# Nanobody mutations against a LytTR family DNA-binding domain

The target is a LytTR family DNA-binding domain-containing protein from Bacillaceae.

Target sequence: ATIPSMSGHRGATALKTKSLQKDDIFVERTGRSTTIVTTTGDIQTYQTLNELKGDLAEKDFIRSHRSFIINIHYIKNFSAYAKNSFIVSFEGTDKKAMMTKQQLEYFKKYYF

Starting nanobody, numbered sequentially along the chain: EVQLVESGGGLVQAGGSLRLSCVASGIKIGYRRMAWYRQPPGNERDWVATIWIQMTKYADSVKGRFTVSRDNAKNTLYLQMNSLEPEDTATYYCWDGRSDIWGQGTLVTVSS

The two are predicted to dock like this:
Amino acid sequence: ATIPSMSGHRGATALKTKSLQKDDIFVERTGRSTTIVTTTGDIQTYQTLNELKGDLAEKDFIRSHRSFIINIHYIKNFSAYAKNSFIVSFEGTDKKAMMTKQQLEYFKKYYF
Amino acid sequence: EVQLVESGGGLVQAGGSLRLSCVASGIKIGYRRMAWYRQPPGNERDWVATIWIQMTKYADSVKGRFTVSRDNAKNTLYLQMNSLEPEDTATYYCWDGRSDIWGQGTLVTVSS
Repeated sequence: ATIPSMSGHRGATALKTKSLQKDDIFVERTGRSTTIVTTTGDIQTYQTLNELKGDLAEKDFIRSHRSFIINIHYIKNFSAYAKNSFIVSFEGTDKKAMMTKQQLEYFKKYYF
Repeated sequence: EVQLVESGGGLVQAGGSLRLSCVASGIKIGYRRMAWYRQPPGNERDWVATIWIQMTKYADSVKGRFTVSRDNAKNTLYLQMNSLEPEDTATYYCWDGRSDIWGQGTLVTVSS
């Protein structure tokens, strides 16, 4: 992976193969597009969630839901949403992600 | 630059209570994974309690008697210790899991 700009000018990085960075807050896949939410703005890419995960992601990120990867260091709260899912809120953005009950239990057992 | 400073230790009778404080500077404690450990005289440092996001867990030896909490406005982690026993005598340390920084410790002596 190459070193991109640190100030929210991640657009050039998004046009290339990208690995998740420690300051990325969460990732959402919507249709064919992927949004990386960062402390300084959003980055769009066509990479799938599987393509975005790398070695760093295991330590700092969890695949919380089929459509989301979240950074465990930015989690602020888990709120019940439906029988088997939770809304995840973050420090650094007002945007939300989702986490399945199964993944929350995994998180509690292996990360906590 | 990054510091954790514990206070609130002292001499207390068995059955008594103390509240320890850990004031952080150079970081915002936010929703970070933080913990209390203790080192009894002549022994190794033992885990006591962890807080992360809204989740807490405790060593079996303190469960039901100790409560970990934090006040983000004061940037302070707390350990409320009730029903103290002589076996709780130790130097208590605050730990930030994200930075791996330790405080200097505060001594708690529980007399019988």

Every structure and binding outcome here is a computed prediction, with no experimental measurement behind it.

## G30->Y/Y31->R/I53->L

With G30->Y/Y31->R/I53->L, computed binding goes down sharply from the starting design. In the nanobody's CDR1, G30 grazes target E91 and Y31 lies against target K76 and E91, while I53 in CDR2 packs against target I75, K76, F78 and F107. The candidate has no reliable pose, so the loss cannot be traced to one mutation. The starting design remains the current lead.

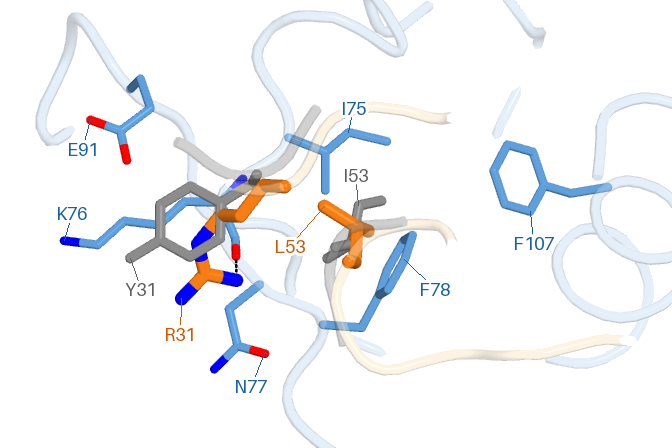
I53->L and Y31->R near target I75, K76, F78, E91 and F107, with old side chains gray, new ones orange and target residues blue. The close-ups each come from a single predicted structure, whose polar contacts are dashed; the text counts only contacts that most of the models share.

## R33->K/K57->T/R98->G

The candidate R33->K/K57->T/R98->G is a far poorer predicted binder. Binder R33 only brushes target Y111, but K57 in CDR2 and R98 in CDR3 hydrogen-bond to the backbone of target F112 and H73, respectively. Threonine is much shorter than lysine and glycine has no side chain, so both anchors may be gone, though no dependable pose is available to check.

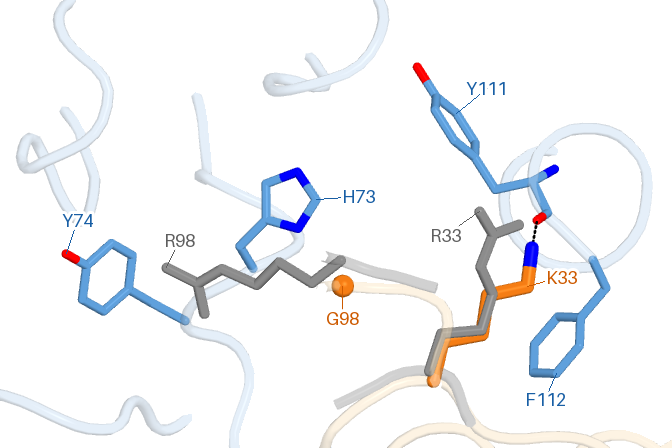
R33->K and R98->G with target H73, Y74, Y111 and F112.

## I53->N/T56->I

I53->N/T56->I is predicted to diminish binding greatly, leaving the nanobody without a credible placement. Its T56, in CDR2, makes only glancing contact with target F112. The likelier culprit is asparagine at 53, which would put a polar amide against the greasy target side chains I75, F78 and F107.

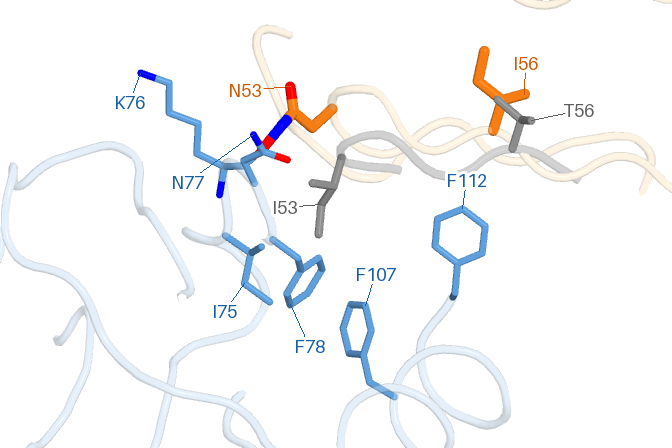
I53->N and T56->I beside target I75, F78, F107 and F112.

## T56->P/R98->Y

Predicted binding is weaker for T56->P/R98->Y. Binder Y98 still rests on target H73 but lacks the arginine's hydrogen bond to its backbone. P56 makes no consistent target contact, and neighboring K57 loses its bond to the backbone of target F112, perhaps because proline constrains the loop.

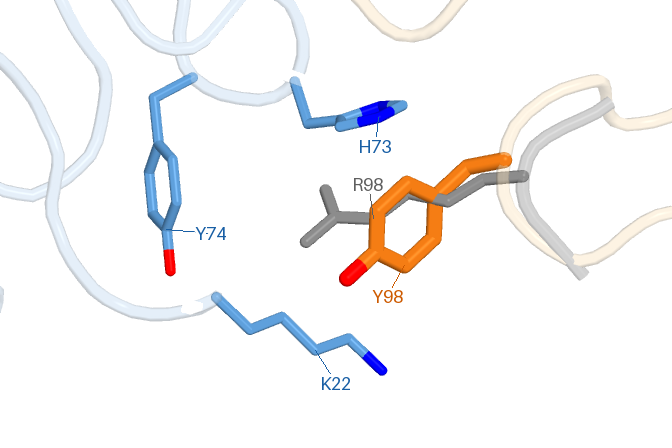
R98->Y near target K22, H73 and Y74.

## G30->S/Y31->R/R98->L

Computed binding goes down with G30->S/Y31->R/R98->L. Binder S30 skims target E91 much as glycine does. R31 keeps the contact with target E91 but gives up K76, whose positive charge may suit a tyrosine neighbor better. L98 packs on target H73, but a leucine side chain cannot hydrogen-bond.

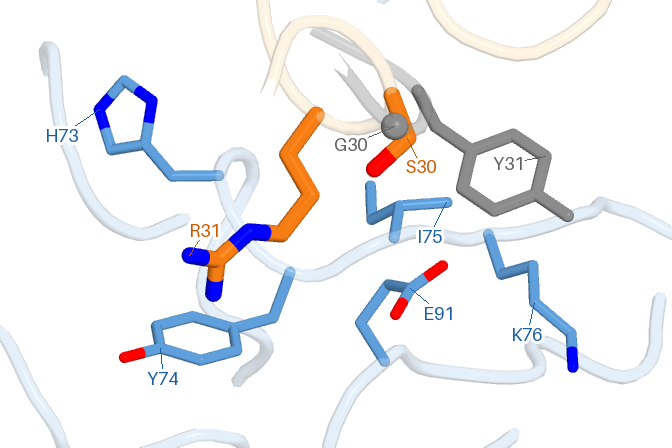
Y31->R and G30->S with target H73, K76 and E91.

## Y31->D/W52->V/Q54->N

Y31->D/W52->V/Q54->N makes a much poorer predicted binder, with no trustworthy pose. In the current lead, CDR2 residue W52 sits among target I72, F107, Y111 and F112, and valine is probably too small to cover that hydrophobic patch. The candidate also loses the ring of binder Y31 and shortens Q54, which just reaches target N77 and F78.

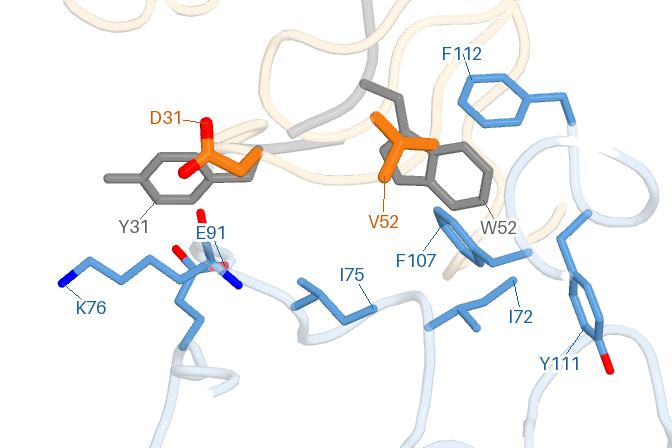
W52->V and Y31->D among target I72, K76, E91, F107, Y111 and F112.

## M55->F/R98->W

With M55->F/R98->W, predicted binding is essentially unchanged. In CDR2, F55 keeps methionine's contacts with target K108 and F112 and trades F107 for F78. Binder W98 lies on target H73 without the backbone hydrogen bond. Either both large rings are tolerated or their effects cancel, and neither is carried forward.

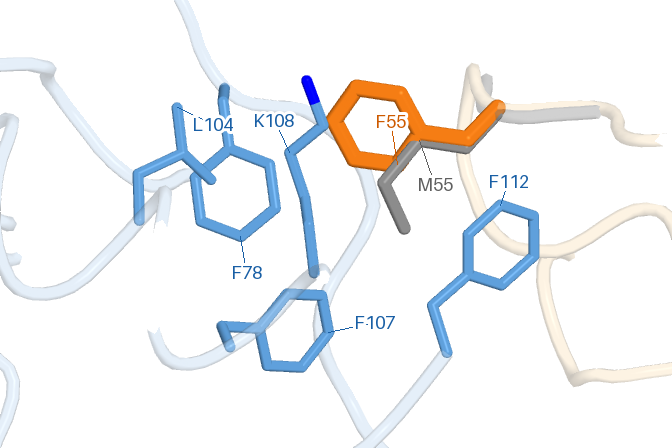
M55->F against target F78, F107, K108 and F112.

## R33->M/G97->R

R33->M/G97->R is predicted to boost binding, and this candidate becomes the current lead. In CDR1, M33 packs against target F107 and F112, where the charged arginine only grazed Y111. In CDR3, G97 had no lasting contact, whereas R97 lies along target I72 and hydrogen-bonds to the backbone of target K59 and Y111. Both make chemical sense, and the credit cannot be divided.

Other binder residues adjust. W52 gains a bond to the backbone of target I72 and contact with F78, while leaving Y111. I53 lets go of target K76 and F107, and R98 forms a salt bridge with target D23.

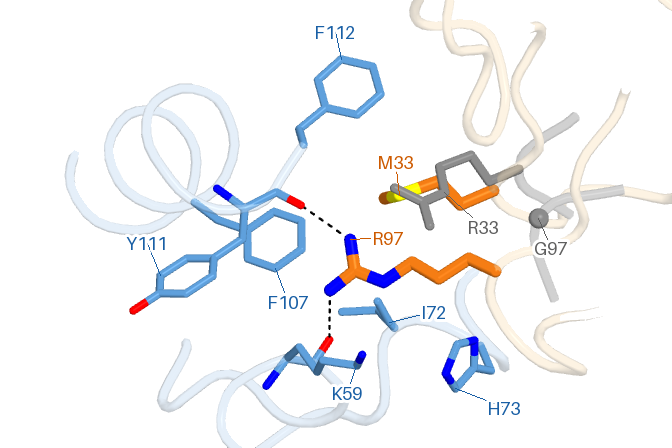
G97->R and R33->M with target K59, I72, F107, Y111 and F112.

## Y31->E/K57->R/R97->P

Predicted binding is far weaker with Y31->E/K57->R/R97->P, and no convincing complex emerges. Proline cannot donate the hydrogen bonds that binder R97 makes to target K59 and Y111, which may explain much of the loss. However, Y31's packing on target K76 and E91 and K57's on target F112 are put at risk too.

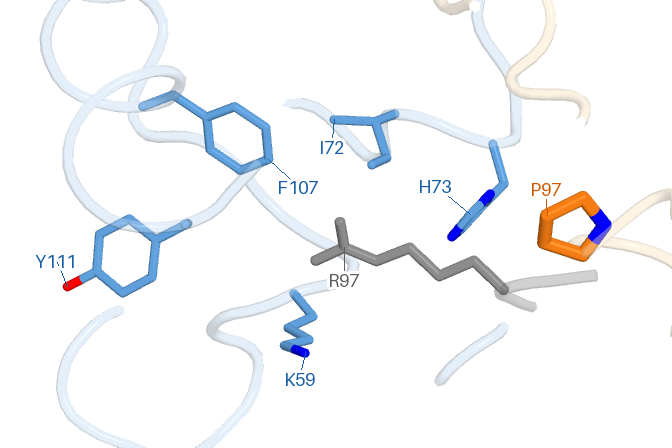
R97->P near target K59, I72 and Y111.

## Y31->D/T56->K/R98->K

Y31->D/T56->K/R98->K is a poorer predicted binder than the current lead. Binder D31 only skims target I75 and K76, in place of tyrosine's packing on K76 and E91, and K56 stays as marginal to target F112 as threonine. K98 keeps target H73 but loses the D23 salt bridge and both the packing and hydrogen bond with Y74. Positive charge alone does not seem to reproduce arginine's contacts.

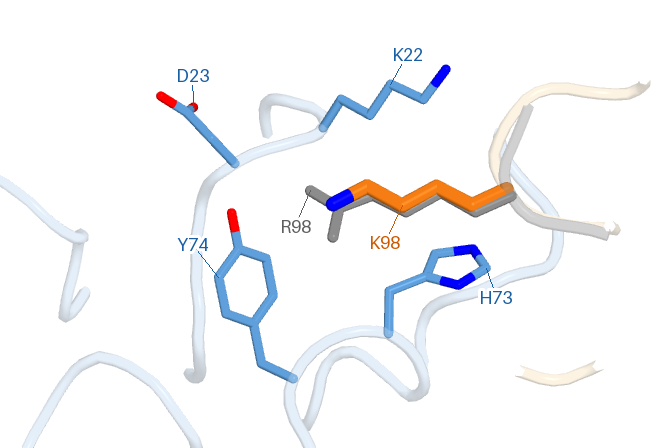
R98->K with target D23, H73 and Y74.

## Y31->I/R97->T

Computed binding goes down steeply for Y31->I/R97->T, and the pose is too uncertain to read. Isoleucine lacks the flat ring that binder Y31 lays against target K76 and E91. Threonine is probably too short to reach the backbone of target K59 and Y111 as R97 does.

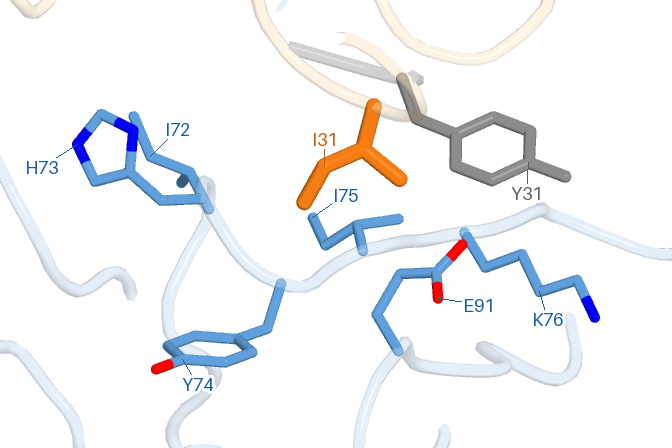
Y31->I beside target I75, K76 and E91.

## W52->I/R98->L

W52->I/R98->L is predicted to diminish binding severely, and the nanobody shifts on the target. Its I52 still touches target I72 and F112 but loses I75, F78, F107 and the backbone bond to I72. L98 sits against target Y74 and E91, without arginine's polar contacts.

Elsewhere in the binder, Y31 slides from target K76 and E91 to N77 and F78, M33 leaves target F107, and R32 gains a salt bridge to target E91. As with valine, a smaller aliphatic side chain at 52 may be unable to seat the loop.

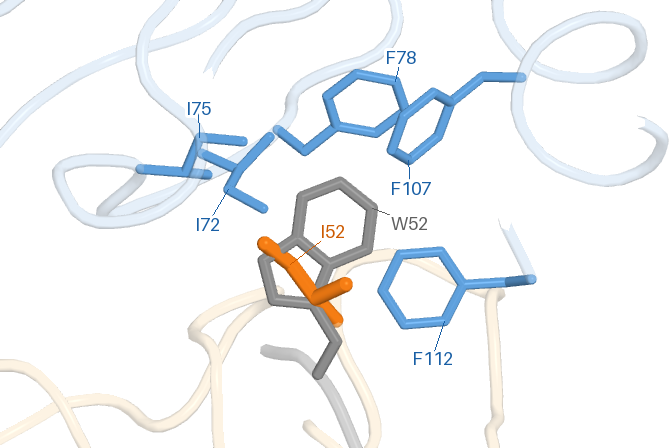
W52->I among target I72, I75, F78, F107 and F112.

## Y31->Q/T56->N/R97->E

The candidate Y31->Q/T56->N/R97->E is a far poorer predicted binder and finds no reliable pose. Glutamate at binder 97 would offer a negative charge to the target backbone, presumably its carbonyl oxygens, where arginine offers donors. Y31's ring is also removed from target K76 and E91, while T56 has little contact to lose.

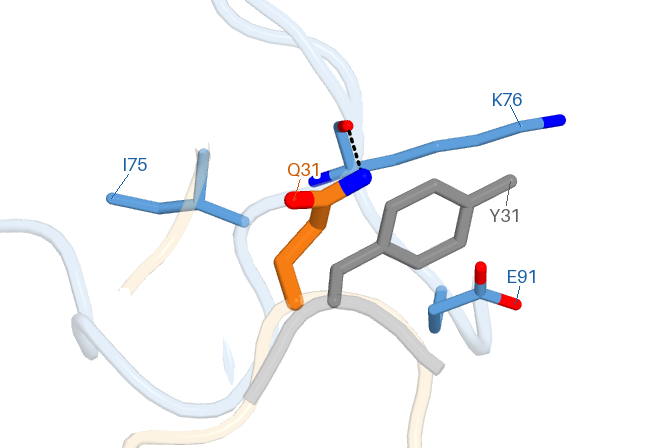
Y31->Q near target I75, K76 and E91.

## T56->Y/R97->S

With T56->Y/R97->S, predicted binding is much weaker. Binder Y56, for all its size, still only brushes target F112. S97 hydrogen-bonds to target H73 but gives up the bonds to K59 and Y111 and the packing on I72. With so little changing at 56, arginine's reach appears to be what is missing.

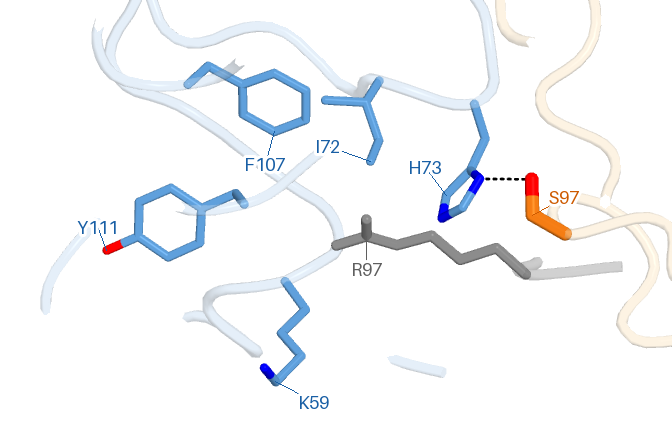
R97->S with target K59, I72, H73 and Y111.

## K28->T/G30->T/W52->F

Computed binding goes up with K28->T/G30->T/W52->F, making this the current lead. CDR1 positions 28 and 30 have no persistent target contact before or after. Binder F52 keeps target I75, F107 and F112, but gives up tryptophan's contacts with I72 and F78, including the backbone bond.

Nearby in the binder, M33 gains target Y111, M55 gains target L104, and T50 hydrogen-bonds to the backbone of target F112. R98 loses its D23 salt bridge and Y74 packing on the target, so neither looks essential. A smaller aromatic ring may let its neighbors settle closer, although the two threonines could contribute indirectly.

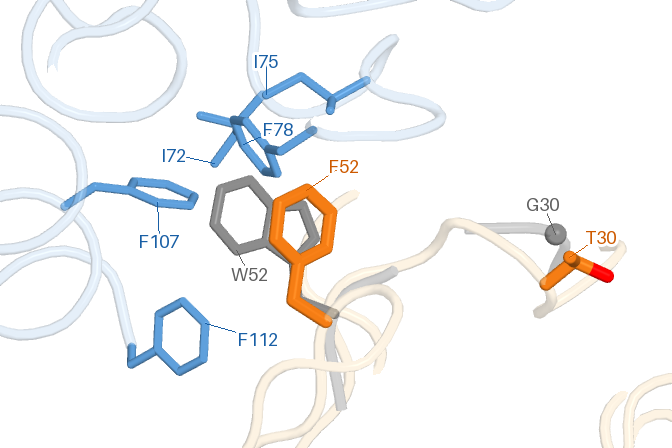
W52->F and G30->T with target I72, I75, F78, F107 and F112.

## I53->L

I53->L gives a better predicted binder and takes over as the current lead. Binder I53 packs on target I75 and F78, whereas L53 packs on K76 and F78. Leucine branches farther from the backbone, which may suit the aliphatic stem of target K76, though this exchange of contacts does not fully explain the gain. The same mutation appears in the first candidate, so that loss probably comes from its companions or the different background.

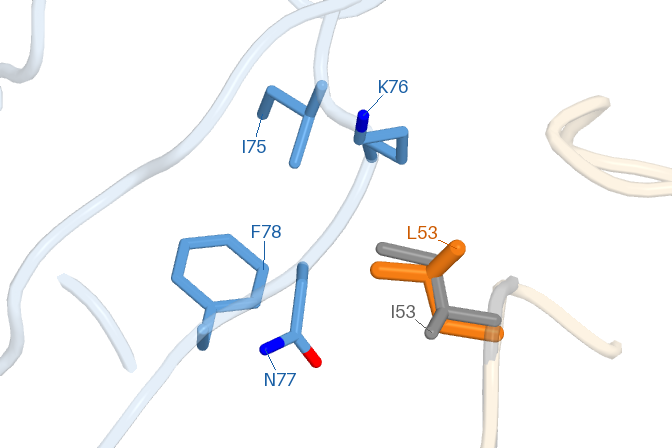
I53->L against target I75, K76, N77 and F78.

## R97->D

R97->D is predicted to diminish binding drastically and is not kept. No dependable pose remains. Short, negative aspartate would be expected to lose both the packing on target I72 and the hydrogen bonds to the backbone of target K59 and Y111. As a lone mutation, it directly supports the importance of binder position 97.

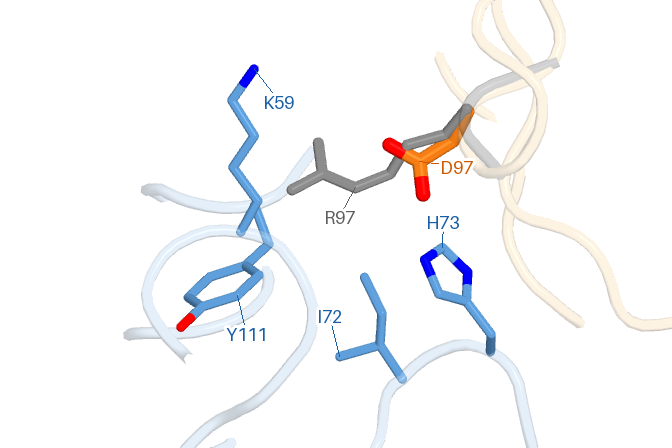
R97->D laid onto the earlier design's pose, near target K59, I72, H73 and Y111.

## What the target wants from a binder

The best design carries K28->T/G30->T/R33->M/W52->F/I53->L/G97->R. Its interface is confidently modelled, and its predicted binding is far stronger than the starting design's.

Final sequence: EVQLVESGGGLVQAGGSLRLSCVASGITITYRMMAWYRQPPGNERDWVATIFLQMTKYADSVKGRFTVSRDNAKNTLYLQMNSLEPEDTATYYCWDRRSDIWGQGTLVTVSS

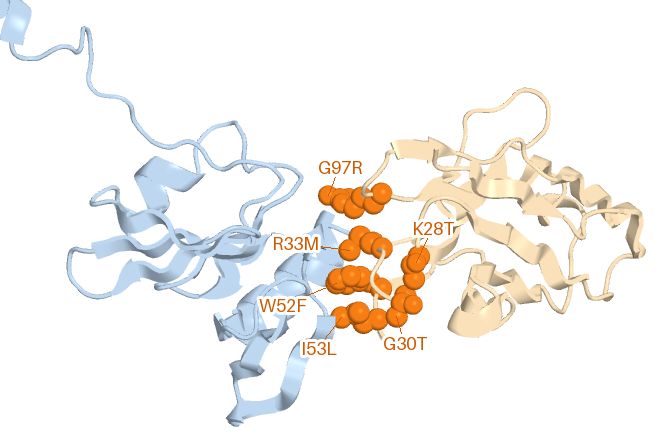
The whole final complex, with the target pale blue, the binder pale orange and side chains that differ from the start as orange spheres.

The predictions favor hydrophobic side chains over target I75, F78, L104, F107, Y111 and F112. The binder supplies methionines at 33 and 55, leucine at 53 and an aromatic ring at 52, where the best design has phenylalanine. Candidates with valine or isoleucine at 52, or asparagine at 53, fare badly.

Around that patch, the predictions favor hydrogen bonds to the target's backbone. Binder R97 is the clearest case, reaching target K59 and Y111, and every candidate that replaces it is a far poorer predicted binder. Binder T50 bonds to target F112, K57 to target K108 and K109, and R98 to target H73, although position 98 may also accept tryptophan.

Binder Y31, against target K76 and E91, looks worth keeping: every candidate replacing it loses predicted binding, though always alongside other mutations. Position 56 gains no useful contact in any modelled pose. Above all, the predictions argue against losing the ring at 52 or putting a short or acidic side chain at 97.